# Side-chain replacements in a minibinder against ribosomal protein bL21

A binding site built largely from β-strands poses a mixed chemical problem. Nonpolar side chains lie beside charged ones and beside exposed backbone groups, and a partner that displaces water from this surface must compensate for the hydrogen bonds it removes. Bacterial bL21, a protein of the large ribosomal subunit, presented such a site to a 93-residue minibinder.

Target sequence: MDKFAVIRIGGKQYRVSEGEEILVDKLTDLKTLPEVLLIADGEKVEIGKPVLTKSKVTLKVVTEVEKGEKIDIFKYKAKSRERRHVGFRPKYTRLLVQKISN

Starting binder sequence: GIDEKVKNLMERLAKKYGMTPLFQKPDKYALMLNVSKDPKIKSVVFLAPYKDKETGKWEYLIYRTYDKTSTKEEEREKEKIAKESKEEFNKLQ

Predicted complex (target, then binder):
């Protein structure tokens, strides 16, 4: 099994590997540091209680804001009395996982 | 004793949900399942009980990872596994 970490950033958890780009919910503060919850490196697995304070996952911002695919929501246009699909595109921050260190 | 009950629970949960043991030690376990059929989608649940050496009591850590391409059904499955396993763990103590 390849080396990976579970990090918490922006209120959600992500399974990440070195060299991987991940999309996280848009970060309001790009200086936000991830909390490391778990590191697995083959048979060597460390689990935080709840956080591994000595471990670091280094991230690089690739794209500050990236819009996802459109999802439909309904909007009523009172003036025309029509129901229309209103597109909403969730916003993400794209991060490169540079290094996972214990 | 409680240690044996936790061991038996983790073995049963691994079989019940088809989870992969990442490690199994007398004082800590970690089970993992990617609920997505596509291994590139990292929609994963982790179950990780550990025994606190100072108190001798078991704590139960659960992580559910997010992937924007995961389906609603996959998200519900992770939530179900987390809830059910925590209920069973709480019954041991």

All structures and all effects of sequence changes were inferred from computational predictions, and none was measured. In each round, replacements were made in the best binder so far, called the parent.

## Round 1: M32->F and T65->H

Binder M32 grazed target F4, while T65, on the binder's fourth strand, lay against target V6, Q13, Y14 and R15. With both replacements present, the binder's hold was predicted to loosen greatly, and the parent was kept.

No reliable arrangement of the complex emerged. Histidine may have crowded the space around position 65, but its effect could not be separated from that of the phenylalanine.

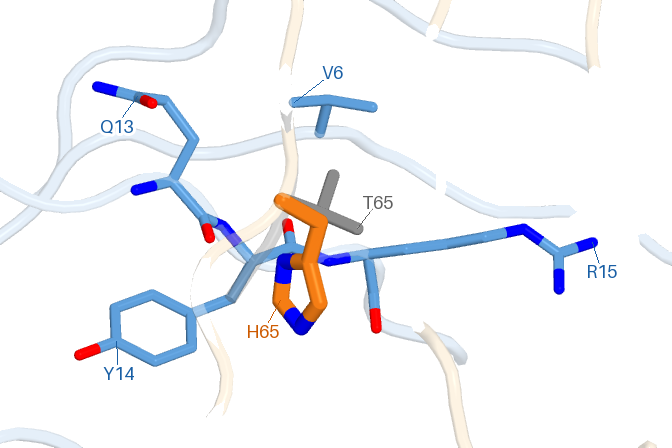
T65->H, with the variant laid onto the parent's pose, showing the old side chain in gray, the new one in orange and target V6, Q13, Y14 and R15 in blue. Throughout, dashed lines are the polar contacts of just the one model drawn; some don't hold up in repeat predictions, and the text doesn't count them.

## Round 2: Y29->N and V44->E

Binder Y29 had only marginal contact with target I47, as did binder V44 with target R15. The prediction was that the pair strengthened binding, and both replacements entered the parent.

N29 made no lasting target contact, and binder T65 lost its contact with target Q13. E44, on the third strand, rested against target R15 and formed a salt bridge with it. This charge pairing was the likeliest source of the gain, although neither replacement was tested alone.

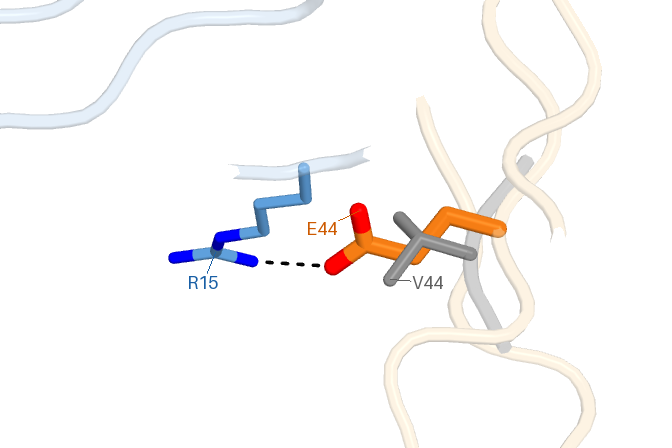
V44->E beside target R15.

## Round 3: T65->D

In the new parent, T65 touched target V6, Y14 and R15. The aspartate mutant was classed as strongly reducing predicted affinity and was discarded.

The binder could no longer be placed with confidence. Aspartate is close to threonine in size, so the probable difficulty was chemical: it removed a methyl group and brought a charge next to nonpolar target V6. Having target R15 nearby evidently did not compensate.

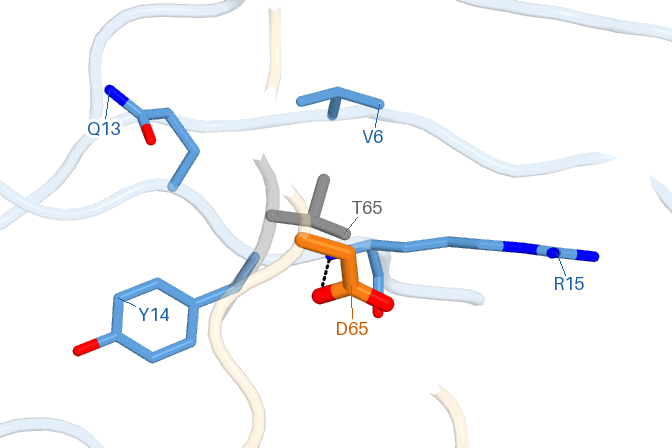
T65->D among target V6, Q13, Y14 and R15.

## Round 4: Y66->N

Binder loop residue Y66 lay against target K12 and Y14, and its backbone hydrogen-bonded to that of target Q13. With asparagine there, the modelled grip became far weaker, so tyrosine stayed.

No dependable binding geometry was found. Asparagine has the same backbone groups, which suggested that the aromatic ring mattered, perhaps by covering target side chains and steadying the loop for its hydrogen bond.

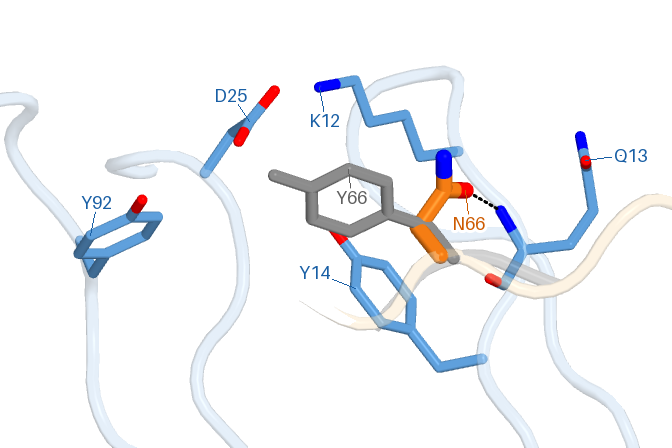
Y66->N with target K12, Q13, Y14, D25 and Y92.

## Round 5: Y60->K

Y60, on the binder's fourth strand, had no persistent contact with the target. Lysine was expected to leave binding about unchanged and was not adopted.

K60 likewise stayed clear of the target, which probably explained the tolerance. Elsewhere, binder Y50 gained contact with target P50, and binder Y63 with target V6 and Q13. Binder A48 left target I47, and Y63 lost its hydrogen bond to the target G48 backbone.

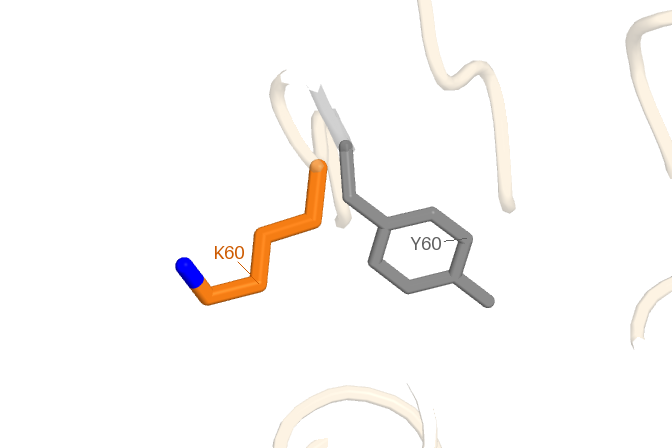
Y60->K, with no target residue near enough to be drawn.

## Round 6: F23->Y

F23, on the binder's first strand, covered target V45 and I47. The mutant was classed as roughly neutral for predicted affinity, and the parent stood.

Y23 only brushed target E43 and V45, and contacts shifted around binder Y63 and T65. Since the lighter contact carried no clear penalty, close packing by this ring was probably not essential.

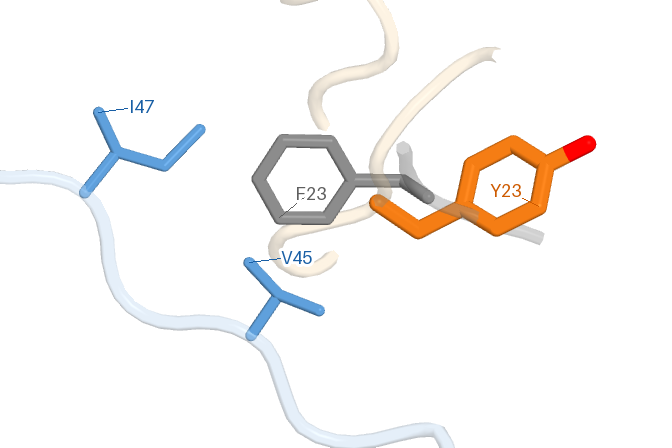
F23->Y beside target V45 and I47.

## Round 7: A30->L

A30, on the binder's second strand, scarcely reached target I47. With leucine present, the hold was predicted to tighten, and L30 was carried forward.

Leucine settled against target L38 and V45, plausibly burying nonpolar surface beyond the reach of alanine. Binder K28 also gained contact with target I47 and a hydrogen bond to the target V45 backbone. Binder F23 exchanged target I47 for E43, and binder Y63 lost its bond to target G48.

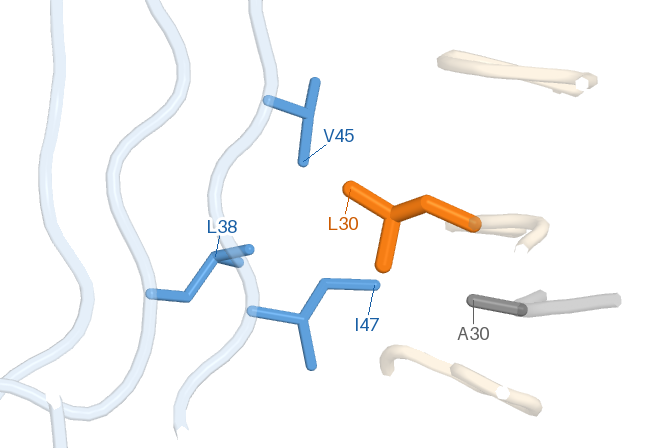
A30->L with target L38, V45 and I47.

## Round 8: L30->H and A48->R

Binder L30 contacted target L38 and V45, and binder A48 contacted target I47. The prediction was for much weaker binding, and neither replacement was kept.

Both new side chains touched target I47, and R48 hydrogen-bonded to the target G48 backbone. However, the leucine's contacts disappeared, along with those of binder K28. Lost nonpolar packing may have outweighed the new bond, though either replacement could have been responsible.

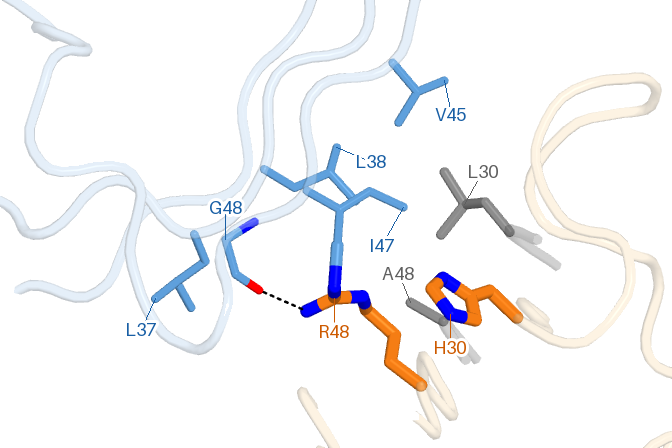
L30->H and A48->R with target L37, L38, V45, I47 and G48.

## Round 9: R64->T

Binder R64 hydrogen-bonded through its backbone to target Q13. The threonine mutant was computed to be affinity-reducing, so arginine remained.

T64 preserved that bond, and binder Y63 gained contact with target I47. The contacts therefore did not explain the decline.

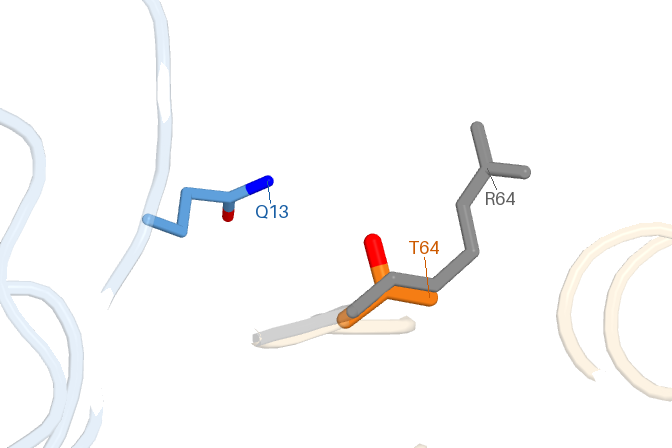
R64->T beside target Q13.

## Round 10: K42->R

Binder loop residue K42 lay against target R15, placing like charges close together. With arginine substituted, the predicted hold stayed about the same, and lysine was retained.

R42 formed a salt bridge with target E20 and a hydrogen bond to the target R15 backbone. Yet the like charges remained close, binder E44 lost its packing against R15, and binder L22 left target M1. These gains and losses may have cancelled.

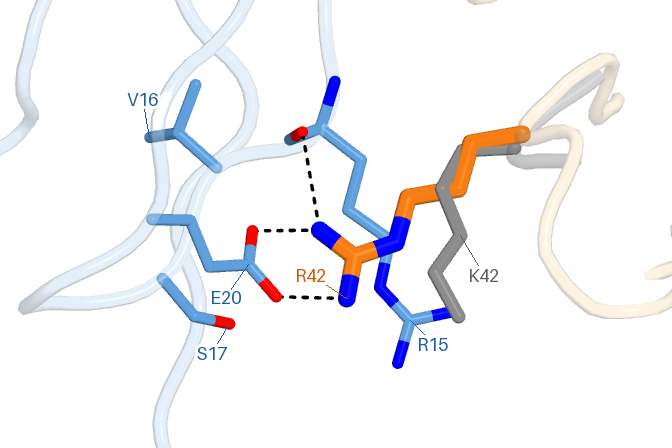
K42->R with target R15, V16, S17 and E20.

## Round 11: L30->K and F46->V

Binder L30 covered target L38 and V45, while F46, on the binder's third strand, covered target F4 and V6. Together the replacements were expected to weaken binding severely, and both were dropped.

The complex had no trustworthy predicted arrangement. Lysine brought charge to a nonpolar patch and valine offered less surface than phenylalanine, so either or both could have undermined the hydrophobic contact.

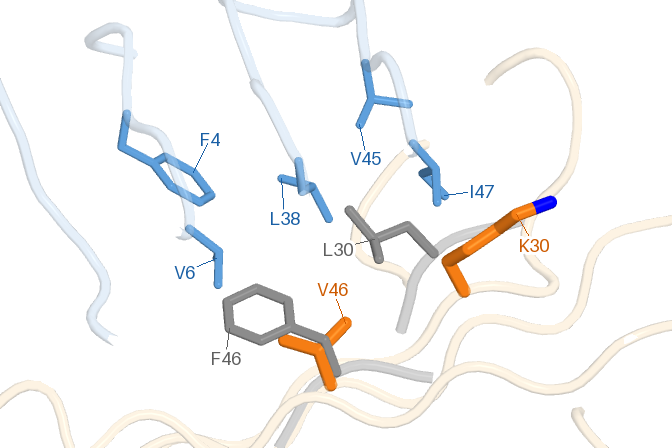
L30->K and F46->V with target F4, V6, L38, V45 and I47.

## Round 12: R64->S and T65->Y

Binder R64 made its backbone bond to target Q13, and neighboring T65 fitted against target V6, Q13, Y14 and R15. The double mutant fell far below the parent in predicted affinity and was set aside.

Its position on the target was uncertain. Tyrosine may have been too bulky, but replacing R64 alone had already been unfavorable, so serine might have contributed.

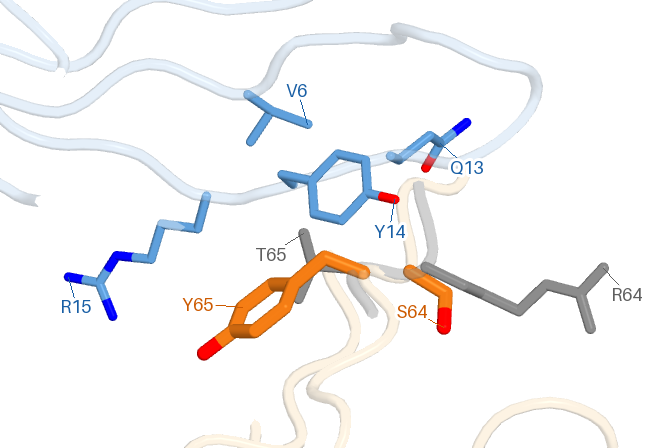
R64->S and T65->Y with target V6, Q13, Y14 and R15.

## Round 13: Y50->Q

Y50, on the binder's third strand, leaned on target K49. With glutamine in place, the modelled hold tightened, and this variant became the parent.

Q50 touched target I47 and hydrogen-bonded to the backbone of I47 and G48. Its flexible side chain ends in an amide that can both donate and accept hydrogen bonds, which probably suited this exposed backbone better than a rigid ring did.

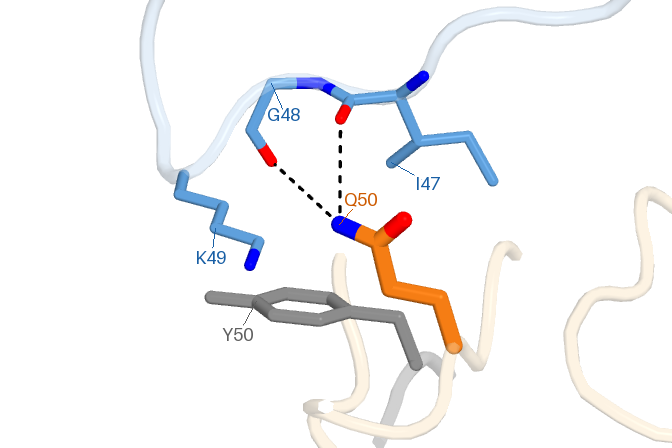
Y50->Q with target I47, G48 and K49.

## Round 14: K68->I

Binder loop residue K68 rested on target L23 and Y92. The prediction was that isoleucine left binding essentially unchanged, and it was not carried forward.

I68 kept the same partners. This suggested that the contact relied on hydrocarbon, which both side chains supply, more than on the charge of lysine.

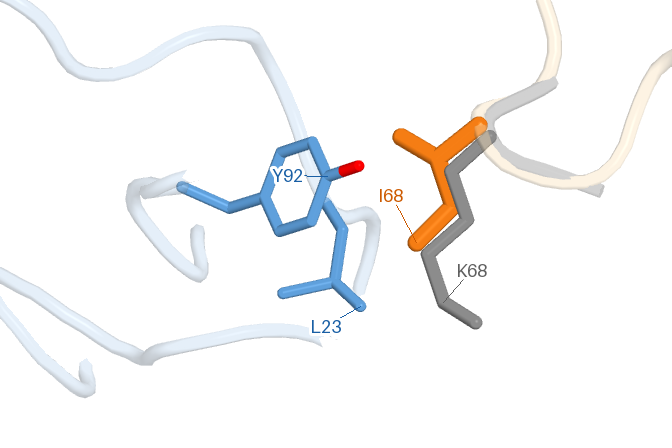
K68->I beside target L23 and Y92.

## Round 15: L22->V and T65->L

Binder L22 touched target M1 and F4, and binder T65 still met target V6, Q13, Y14 and R15. The mutant was classed as lowering predicted affinity, and the parent was kept.

V22 no longer reached target F4, although binder M32 now did. L65 lost contact with target R15, and binder K42 and E44 also stopped packing against that arginine. Either the shortening at position 22 or the disturbance around R15 could have accounted for the loss.

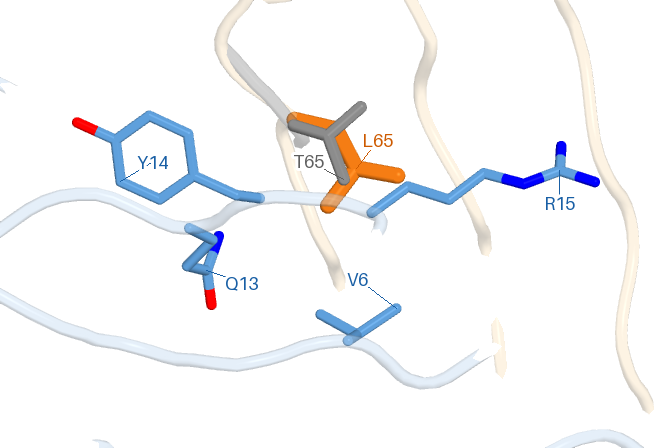
T65->L among target V6, Q13, Y14 and R15.

## Round 16: E44->D and F46->W

Binder E44 lay along target R15 in a salt bridge, and binder F46 contacted target F4 and V6. With both replaced, the hold was predicted to loosen, so neither change was retained.

The shorter D44 kept the salt bridge but lost the packing. W46 kept the phenylalanine's partners and also reached target R15, while binder Y63 lost contact with target L38. Fit apparently mattered even with charge and aromatic character conserved, though the two effects were not separated.

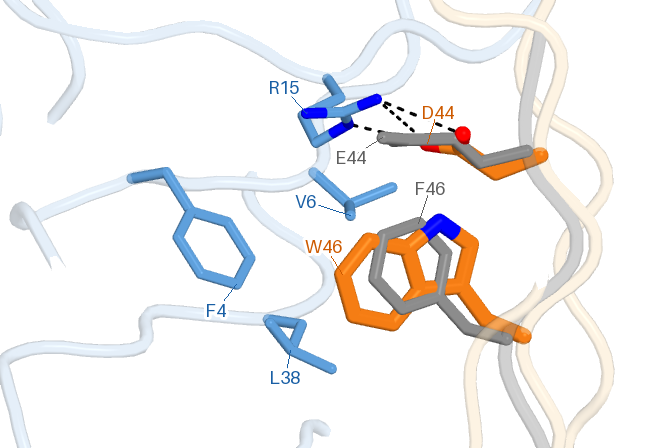
E44->D and F46->W with target F4, V6, R15 and L38.

## Round 17: P49->A

P49, on the binder's third strand, only skimmed target I47. Alanine was expected to weaken binding, and proline stayed.

A49 had no stable target contact. Binder K28 lost its contacts with target V45 and I47, and binder L30 traded target L38 for I47. Proline restricts the backbone and may thus have helped position other interface residues.

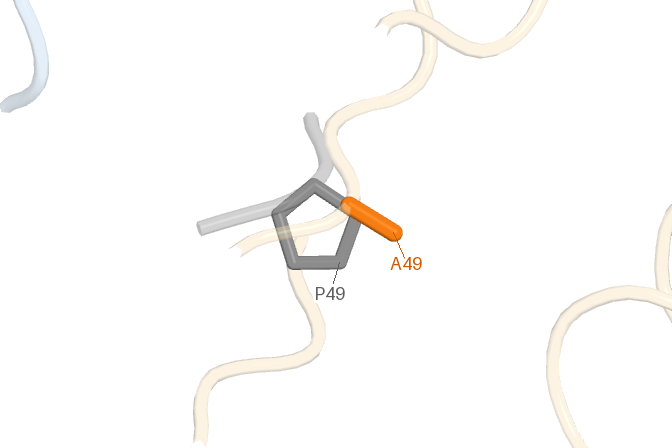
P49->A, with no target residue near enough to be drawn.

## The final design and the preferences of the site

The best design of the series was the parent established in round 13. It carried Y29->N, A30->L, V44->E and Y50->Q, ranked far above the start in predicted binding, and had a confidently modelled interface.

Final binder sequence: GIDEKVKNLMERLAKKYGMTPLFQKPDKNLLMLNVSKDPKIKSEVFLAPQKDKETGKWEYLIYRTYDKTSTKEEEREKEKIAKESKEEFNKLQ

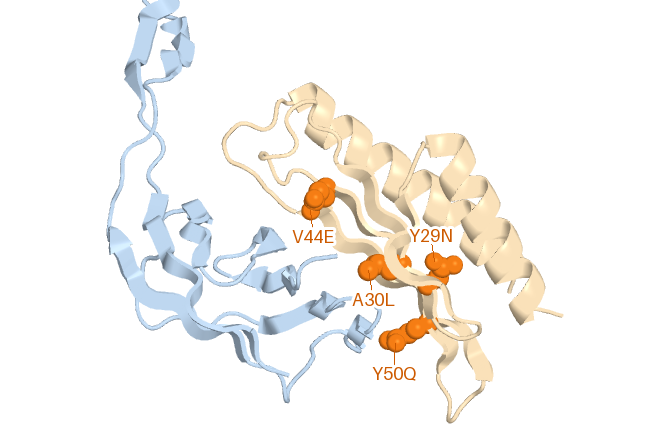
The whole final complex, with the target in pale blue, the binder in pale orange and the side chains that differ from the start as orange spheres.

The predictions favored nonpolar cover for the target's nonpolar strand surface: leucine at binder position 30 against target L38 and V45, accompanied by binder F46 over target F4 and V6. Binder Y63, which was never varied, lay against target V6, Q13, L37 and L38. Around this patch they favored matched polar groups, namely glutamine at position 50 for the backbone of target I47 and G48, and probably glutamate at position 44 for target R15.

They also favored keeping the binder's R64, T65 and Y66 along target K12 to R15, with a small, uncharged side chain at 65 and an aromatic ring at 66, and retaining binder P49 despite its slight direct contact. Binder positions 23, 42, 60 and 68 each tolerated the one alternative tried.

The clearest things to avoid were a negative charge at binder position 65 and loss of the ring at 66. Paired replacements also argued, less directly, against larger residues at 65, polar or charged residues at 30, and a change of size at 46.